# Interface mutations in a nanobody against a bacterial DUF3703 domain-containing protein

Target, a bacterial DUF3703 domain-containing protein: MTKRPLLRAAFEHELREALEAEARAELPRAWRHLERAHVLSQAFVGPHVRVHWRMLGYGWRRRDTREVWGQVARVLGAGPASWLGRAPVGNTGGADVGIFTPLPIPDDLRALLDAEG

Starting nanobody (VHH): QVQLVESGGGVVQPGRSLRLSCAASGFTDETYNEGWYRQAPGKQRELVASIGGDGGDINYADSVKGRFTISRDNSKNTMYLQMNSLKPEDTAVYYCAKLTRTPRGRFNLYWGQGTQVTVSS

Backbone model:
Amino acid sequence: MTKRPLLRAAFEHELREALEAEARAELPRAWRHLERAHVLSQAFVGPHVRVHWRMLGYGWRRRDTREVWGQVARVLGAGPASWLGRAPVGNTGGADVGIFTPLPIPDDLRALLDAEG
Amino acid sequence: QVQLVESGGGVVQPGRSLRLSCAASGFTDETYNEGWYRQAPGKQRELVASIGGDGGDINYADSVKGRFTISRDNSKNTMYLQMNSLKPEDTAVYYCAKLTRTPRGRFNLYWGQGTQVTVSS
């Protein structure tokens, strides 16, 4: 992501907003930012694993057992998936979505991915 | 009615310089990043230089480092690309881009119409 300043700027912004929203107990907003960060990160090993690690922590703090176990699997699988180019496009990363399920990309994120992805 | 307008392109000999300008108007949202991209015929668009909304986080493509300089004049709401020591390989249409974000958190990516730069001997 280092040579992709638009994606990097958007990705780091989404992670920062997720942290800030959680600190304010705005939990649905925090999760939406993590989902957007996941969509931006899927082609990049490091960022993809970072997002799943953050989602795991979020699920743990919400006492969401399903999310925690889903994210453990995804932390282990995200690097290989990104490295092999097999990450499902547009997947939001939550345990309530299948690991291999592509989803429609939000229009604003699609513009960034088309520009630099 | 937001608008980005590039200017300063032209035809020059190798070794000469050009300065591109990107004048922005109508923008009310916070700028997160802006930069210059170029596309040569038959090639994919590539990053040339970028600058963060606060004027930091400046990045250059390896092929232009040391020759090109990106800058911004906030009083004129204009971004510049100083292109020195131009080479035939720099021939392309140059586009400016601006990334903004709404207060609700959506990103907007805007492009100018492009300005042609041709470097030929």
């Amino acid at each position: 992501m280092t040579k992709r300043p638009l994606l990097r700027a958007a990705f780091e912004h989404e992670l920062r907003e997720a942290l800030e929203a959680e600190a304010r107990a705005e939990l649905p907003r925090a999760w939406r930012h993590l989902e957007r960060a996941h969509v931006l990160s899927q082609a990049f090993v490091g960022p993809h694993v970072r997002v799943h690690w953050r989602m795991l922590g979020y699920g743990w703090r919400r006492r969401d057992t399903r999310e925690v176990w889903g994210q453990v699997a995804r932390v282990l699988g995200a690097g290989p998936a990104s490295w092999l180019g097999r990450a499902p496009v547009g997947n939001t990363g939550g345990a309530d979505v299948g690991i291999f399920t592509p989803l429609p990309i939000p229009d604003d994120l699609r513009a960034l991915l088309d520009a630099e992805g | 009615q937001v608008q980005l307008v590039e200017s300063g392109g032209g035809v020059v000999q190798p070794g000469r310089s050009l300065r591109l300008s990107c004048a922005a108007s109508g923008f009310t949202d916070e700028t997160y990043n802006e930069g210059w991209y170029r596309q040569a015929p038959g090639k994919q668009r590539e990053l040339v230089a970028s600058i963060g909304g606060d004027g930091g986080d400046i990045n250059y493509a390896d092929s232009v480092k040391g020759r090109f300089t990106i800058s911004r004049d906030n009083s004129k709401n204009t971004m510049y690309l100083q292109m020195n020591s131009l080479k035939p390989e720099d021939t392309a249409v140059y586009y400016c881009a601006k990334l903004t974000r709404t207060p609700r958190g959506r990103f907007n990516l805007y492009w100018g119409q492009g300005t042609q730069v041709t470097v030929s001997s």

The site is mostly helical and joins two ends of the target chain. The N-terminal part comprises loop residues T2 and K3 and a helical face running from P5 and L6 to H13, E14 and R16. The C-terminal part runs from D108 through L112 to E116, and R36 completes the site.

All structures and effects on binding described here are computed, not measured, and rest on a model's assessment of the interface. Residues are numbered sequentially along each chain, without an antibody numbering scheme. Each mutant is made from and compared with the working design, the best sequence up to that point.

## 1. S50R and L99P

Binder S50 in CDR2 rests on target P5, and binder L99 in CDR3 lies against target L6 and L112. In this binder, S50R with L99P reduces predicted binding, and neither is kept. The model cannot place the mutant reliably. Arginine may crowd target P5 and proline may distort CDR3, but their effects cannot be separated.

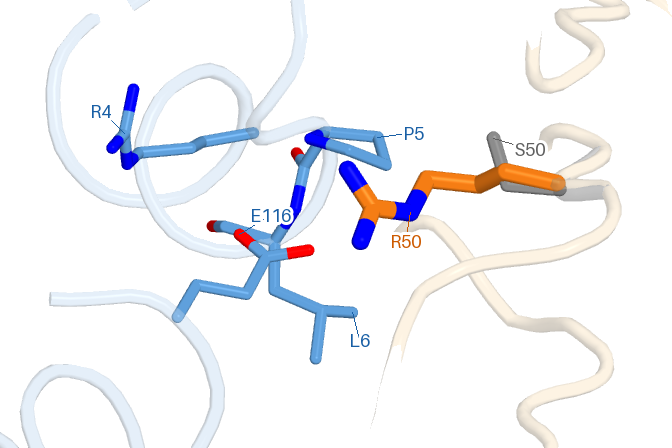
S50R overlaid on the earlier pose near target R4, P5, L6 and E116, with the old side chain gray, the new one orange and target residues blue. These views use one predicted model apiece and draw its polar contacts as dashes; a bond that most other predictions lack is treated as absent in the text.

## 2. F107Y

Binder F107 in CDR3 contacts target A10, H13 and L112, and its backbone hydrogen-bonds to target D108. The F107Y mutant has higher predicted affinity and becomes the working design. Tyrosine keeps these contacts, extends its packing to target E14, D108 and L109, and hydrogen-bonds to E14 and the A10 backbone. Its hydroxyl probably satisfies polar groups beside an otherwise nonpolar pocket. Elsewhere, binder R101 gains a salt bridge to target E14, binder N33 reaches target P5, and binder L109 leaves target A111.

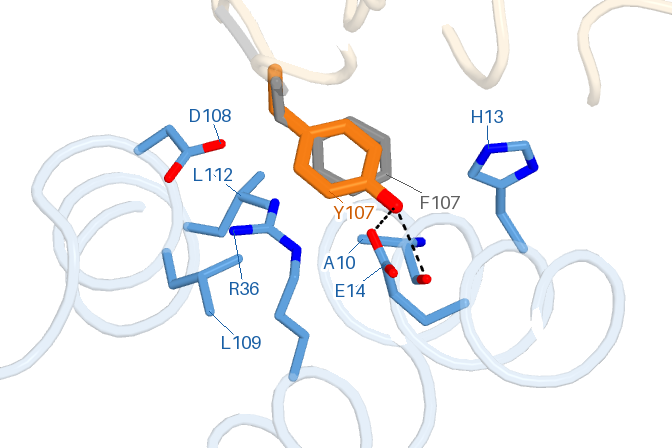
F107Y among target A10, H13, E14, D108 and L112.

## 3. Y107N

Binder Y107 spans both parts of the site, from target A10 and E14 to D108 and L112. The Y107N change seems to hurt predicted binding severely and is discarded. No dependable complex emerges. Asparagine can form hydrogen bonds, but is probably too short to reach the same partners or fill the space left by the ring.

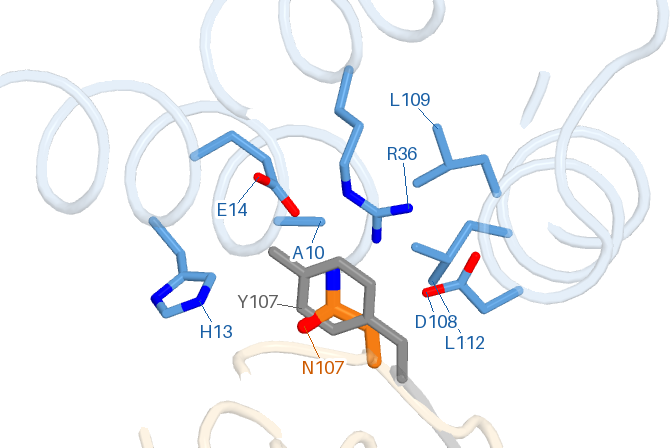
Y107N with target A10, H13, E14 and L112.

## 4. L109G

Binder L109 in CDR3 now lies against target L6. L109G is expected to weaken binding greatly, so leucine stays. The mutant's placement is uncertain. Glycine removes a nonpolar side chain and frees the backbone, and either change could unsettle the loop that carries binder Y107.

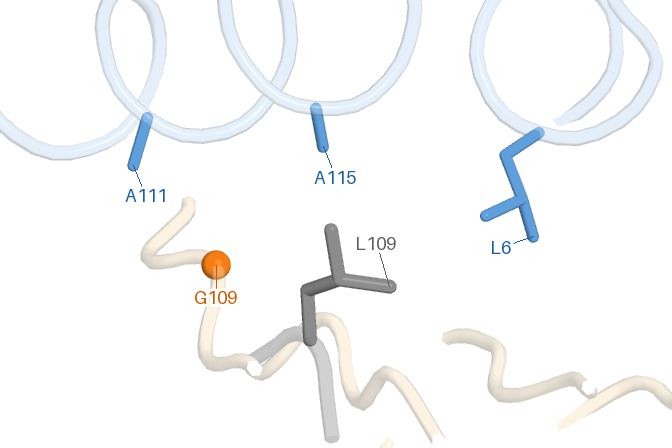
L109G beside target L6, A111 and A115.

## 5. R101I, R106K and Y107R

In CDR3, binder R101 hydrogen-bonds to target H13 and pairs with E14, close to the like charge of target R36. Binder R106 leans on target D108, and binder Y107 fills its pocket. In the computational screen, R101I, R106K and Y107R together are predicted to weaken binding sharply, and none is retained. No reliable arrangement is found. Putting a charge in place of the aromatic ring is a plausible cause, although this mutant does not isolate it.

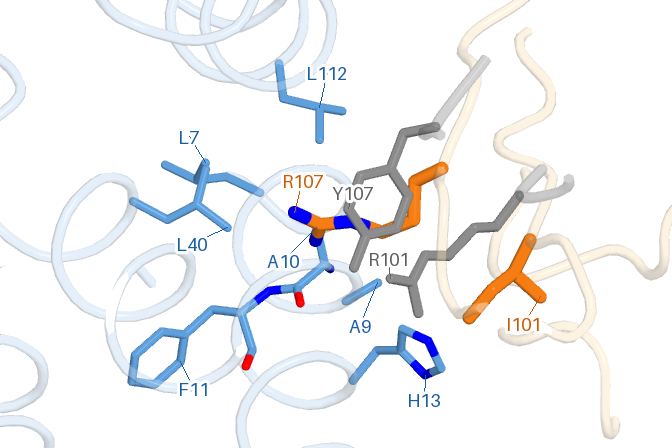
Y107R and R101I overlaid on the earlier pose near target A10, H13 and L112.

## 6. L109P

Binder L109 contributes to the nonpolar contact around target L6. In this binder, L109P greatly reduces modelled binding and is dropped. The new contacts cannot be assigned with confidence. Proline restricts the backbone whereas glycine loosens it, so their shared result suggests a need for the leucine side chain, a regular backbone conformation, or both.

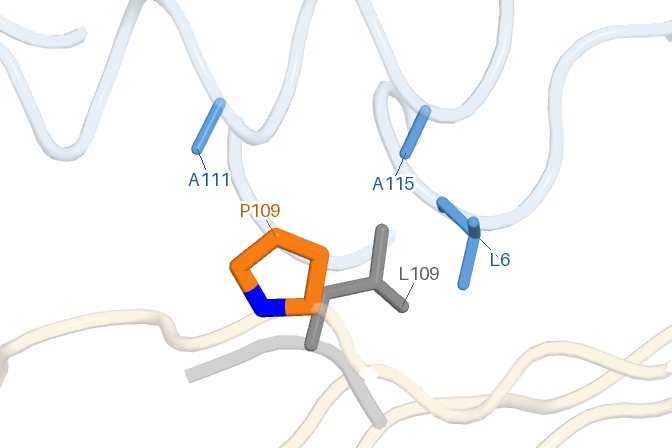
L109P beside target L6, A111 and A115.

## 7. R101T, Y107H and L109F

Binder R101 and Y107 both engage target H13 and E14, while binder L109 meets target L6. With R101T, Y107H and L109F, computed affinity is far lower than that of the working design, which stands. The model gives no trustworthy binding mode. Histidine lacks the reach of tyrosine and phenylalanine may be too bulky, but no single mutation can be blamed.

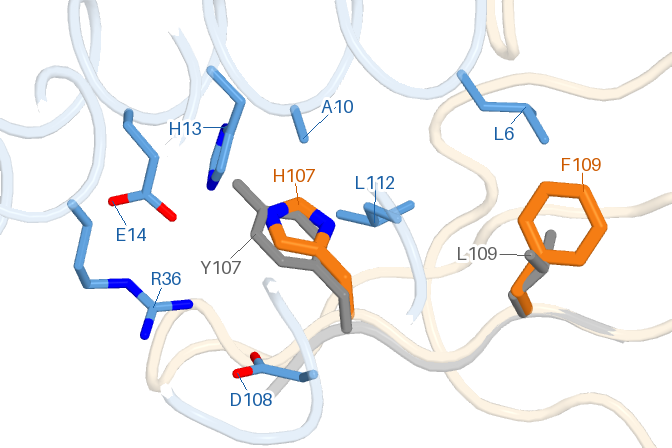
Y107H and L109F overlaid on the earlier pose near target L6, H13, E14 and L112.

## 8. L99I

Binder L99 touches target L6 and L112, one from each part of the site. The L99I change seems to hurt predicted binding badly, and leucine is retained. The complex is no longer modelled with confidence. Isoleucine has the same size and similar hydrophobicity but branches nearer the backbone, which suggests that shape matters here.

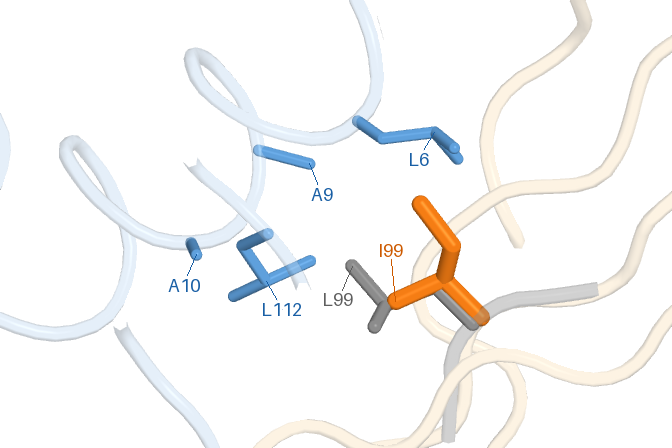
L99I overlaid on the earlier pose near target L6, A9, A10 and L112.

## 9. D57E, R101E and Y107I

Binder D57 in CDR2 forms a salt bridge with target R8, and binder R101 and Y107 share target E14 as a partner. The combination of D57E, R101E and Y107I is expected to weaken binding greatly and is set aside. Its geometry is unresolved. Loss of the tyrosine ring and a new negative charge near target E14 could both contribute.

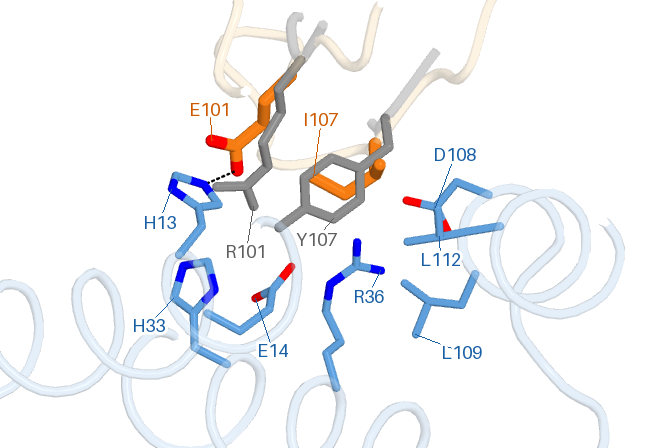
Y107I and R101E with target H13, E14, R36 and D108.

## 10. Y32H

Binder Y32 in CDR1 lies against target H13 and hydrogen-bonds to it. In the computational screen, Y32H is predicted to weaken binding and is not kept. Histidine touches target A9 and H13 and bonds to the A9 backbone. Binder N33 loses target P5, and binder R101 loses its salt bridge to target E14. A small polar ring may be a poorer packing partner here, though the contacts do not settle the cause.

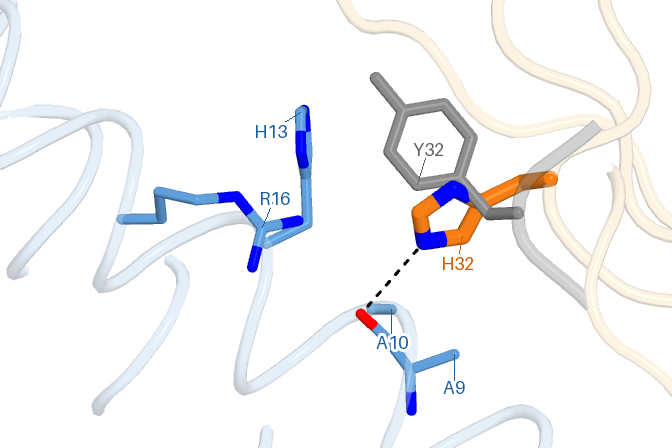
Y32H near target A9, A10, H13 and R16.

## 11. Y107R

Binder Y107 combines ring packing with hydrogen bonds to target A10 and E14. In this binder, Y107R alone sharply reduces predicted binding, so tyrosine remains. No credible docking results. A flexible, charged side chain probably suits this partly nonpolar pocket poorly, and this mutation could be enough to account for mutant 5.

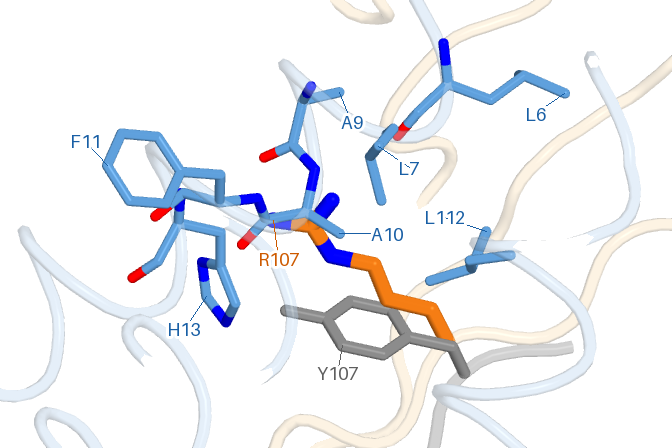
Y107R overlaid on the earlier pose near target L6, A10, H13 and L112.

## 12. Y32L

Binder Y32 meets target H13 through both packing and a hydrogen bond. The Y32L mutant has higher modelled affinity than the working design and replaces it. Leucine keeps the packing without the hydrogen bond, so a nonpolar contact appears sufficient. The salt bridge from binder R101 to target E14 disappears again, making its loss alone an unlikely explanation for the Y32H result.

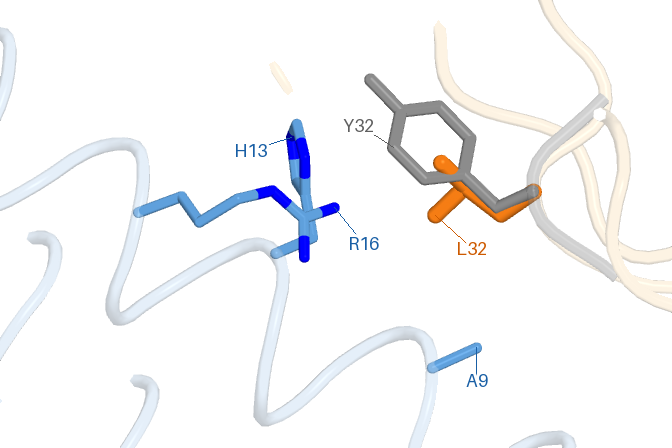
Y32L near target A9, H13 and R16.

## 13. N33L, L99S and Y107K

Binder N33 in CDR1 touches target L6 and A9, while binder L99 and Y107 each link the N-terminal helix to target L112. Together, N33L, L99S and Y107K seem to hurt predicted binding severely, and all are discarded. The bound orientation is uncertain. Polar replacements at two positions already shown to be sensitive are a likely cause, leaving the effect of N33L unknown.

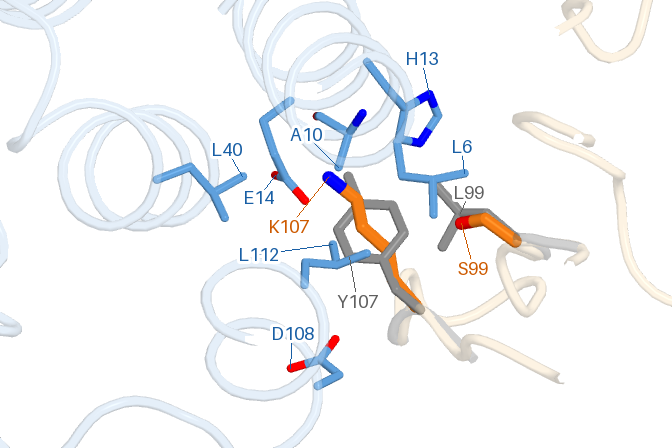
Y107K and L99S overlaid on the earlier pose near target L6, A10, E14 and L112.

## 14. R101V, G105A and R106G

Binder R101 contacts and hydrogen-bonds to target H13, the backbone of binder G105 bonds to target R36, and binder R106 rests on target D108. R101V, G105A and R106G are jointly expected to improve binding, and all three CDR3 mutations are carried forward.

Valine still meets target H13, whereas binder A105 only grazes target D108, and binder G106 grazes target R36 and D108. Binder L32 gains target A9, binder L109 gains target L112, and binder D62 forms a salt bridge with target K3, although binder Y37 loses packing against target E116. Removing two arginines near target R36 may ease repulsion, but the individual contributions are unknown.

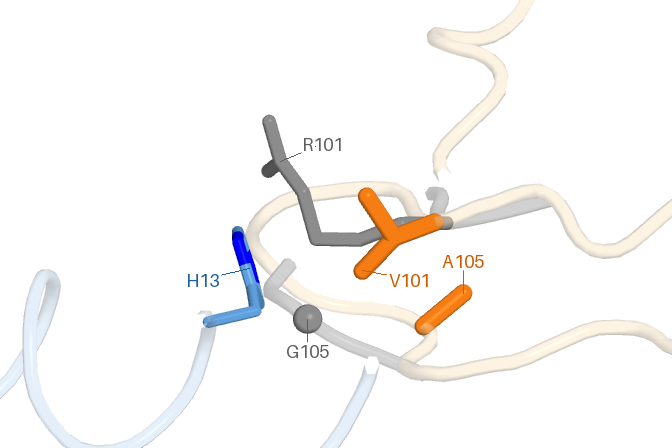
R101V and G105A with target H13.

## 15. N33I

Binder N33 now sits against target P5 and L6. In the computational screen, N33I is predicted to leave binding about unchanged, and asparagine stays. Isoleucine holds both contacts and adds target A9. The position appears to accept either side chain, and an extra contact need not bring a predicted gain.

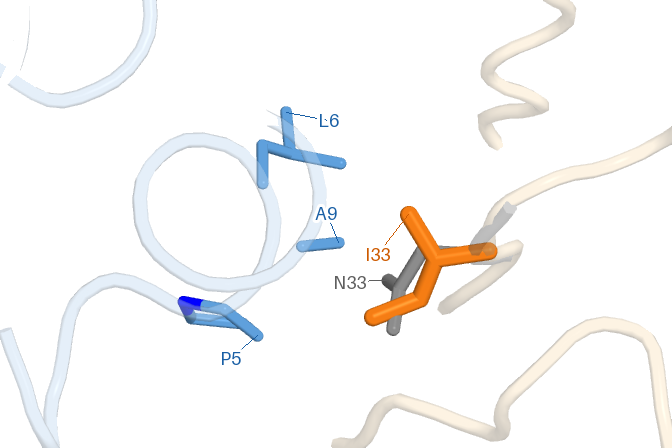
N33I beside target P5, L6 and A9.

## 16. L32I, N33S and L99I

Binder L32 touches target A9 and H13, binder N33 touches target P5 and L6, and binder L99 touches target L6 and L112. In this binder, L32I, N33S and L99I together reduce predicted binding and are not adopted. Binder I32 adds target A10 and binder I99 keeps its partners, but serine makes only glancing contact, and binder L109 loses target L6 and L112. Given mutant 8, L99I is a likely contributor, perhaps by disturbing neighbouring packing.

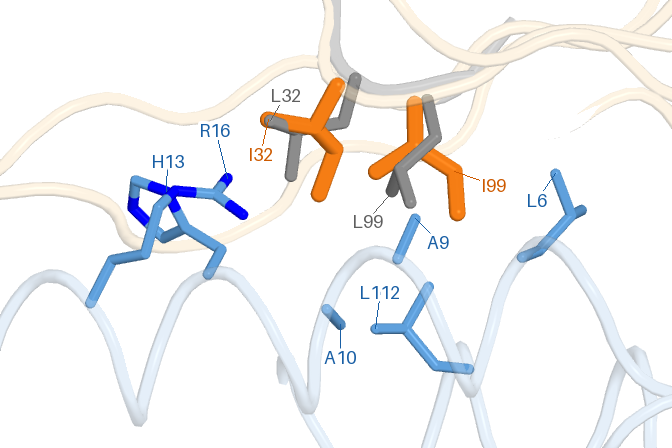
L32I and L99I with target L6, A9, A10, H13 and L112.

## 17. A105G and G106H

Binder A105 and G106 only brush target D108, with G106 also just reaching target R36. The mutant carrying A105G and G106H has higher predicted affinity and becomes the working design. The restored glycine regains its backbone hydrogen bond to target R36, and histidine settles against target D108, while binder L32 loses target A9. Glycine's flexibility and histidine's added surface may both help seat the loop.

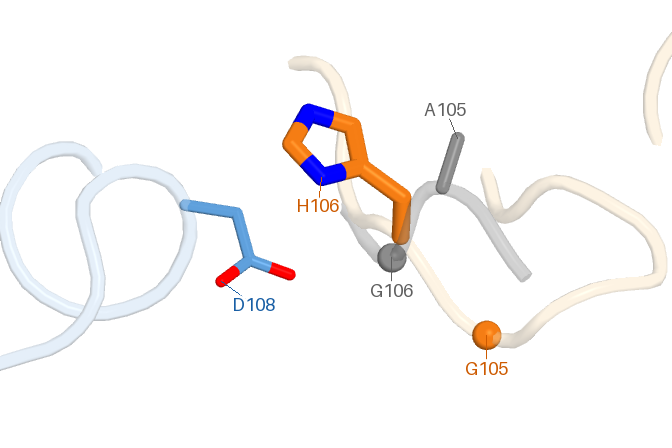
A105G and G106H near target D108, with the previous binder overlaid on the new pose.

## The final design and what the target favors

Mutant 17 is the best design overall: QVQLVESGGGVVQPGRSLRLSCAASGFTDETLNEGWYRQAPGKQRELVASIGGDGGDINYADSVKGRFTISRDNSKNTMYLQMNSLKPEDTAVYYCAKLTVTPRGHYNLYWGQGTQVTVSS

It differs from the start by Y32L, R101V, R106H and F107Y. Its predicted binding is far better, and its interface is modelled with confidence.

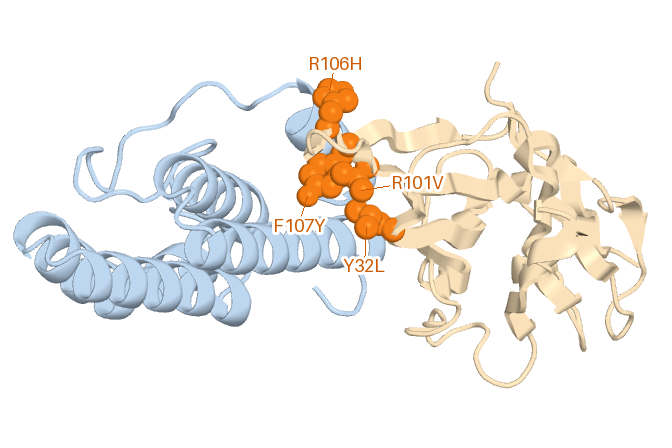
The final complex, with the target pale blue, the binder pale orange and side chains that differ from the start as orange spheres.

The predictions favor a CDR3 that ties the two helical parts of the site together. Binder position 107 does best with tyrosine, whose ring packs between them and whose hydroxyl can reach target E14 and the A10 backbone. Leucines at binder positions 99 and 109 cover target L6 and L112. Around target H13, the favored binder side chains are aliphatic, L32 and V101, while binder G105 and H106 meet target R36 and D108. The choices at 101, 105 and 106 are supported only in combination.

Binder N33, L47 and S50 surround target P5, with isoleucine also tolerated at 33. Binder Y37 touches target L6 and hydrogen-bonds to target E116, and binder D57 and D62 pair with target R8 and K3, although these three binder residues are not tested individually.

The predictions disfavor asparagine or arginine at binder position 107, as well as every tested combination that removes its tyrosine. They also argue against glycine or proline at 109, histidine at 32, and even the conservative change to isoleucine at 99.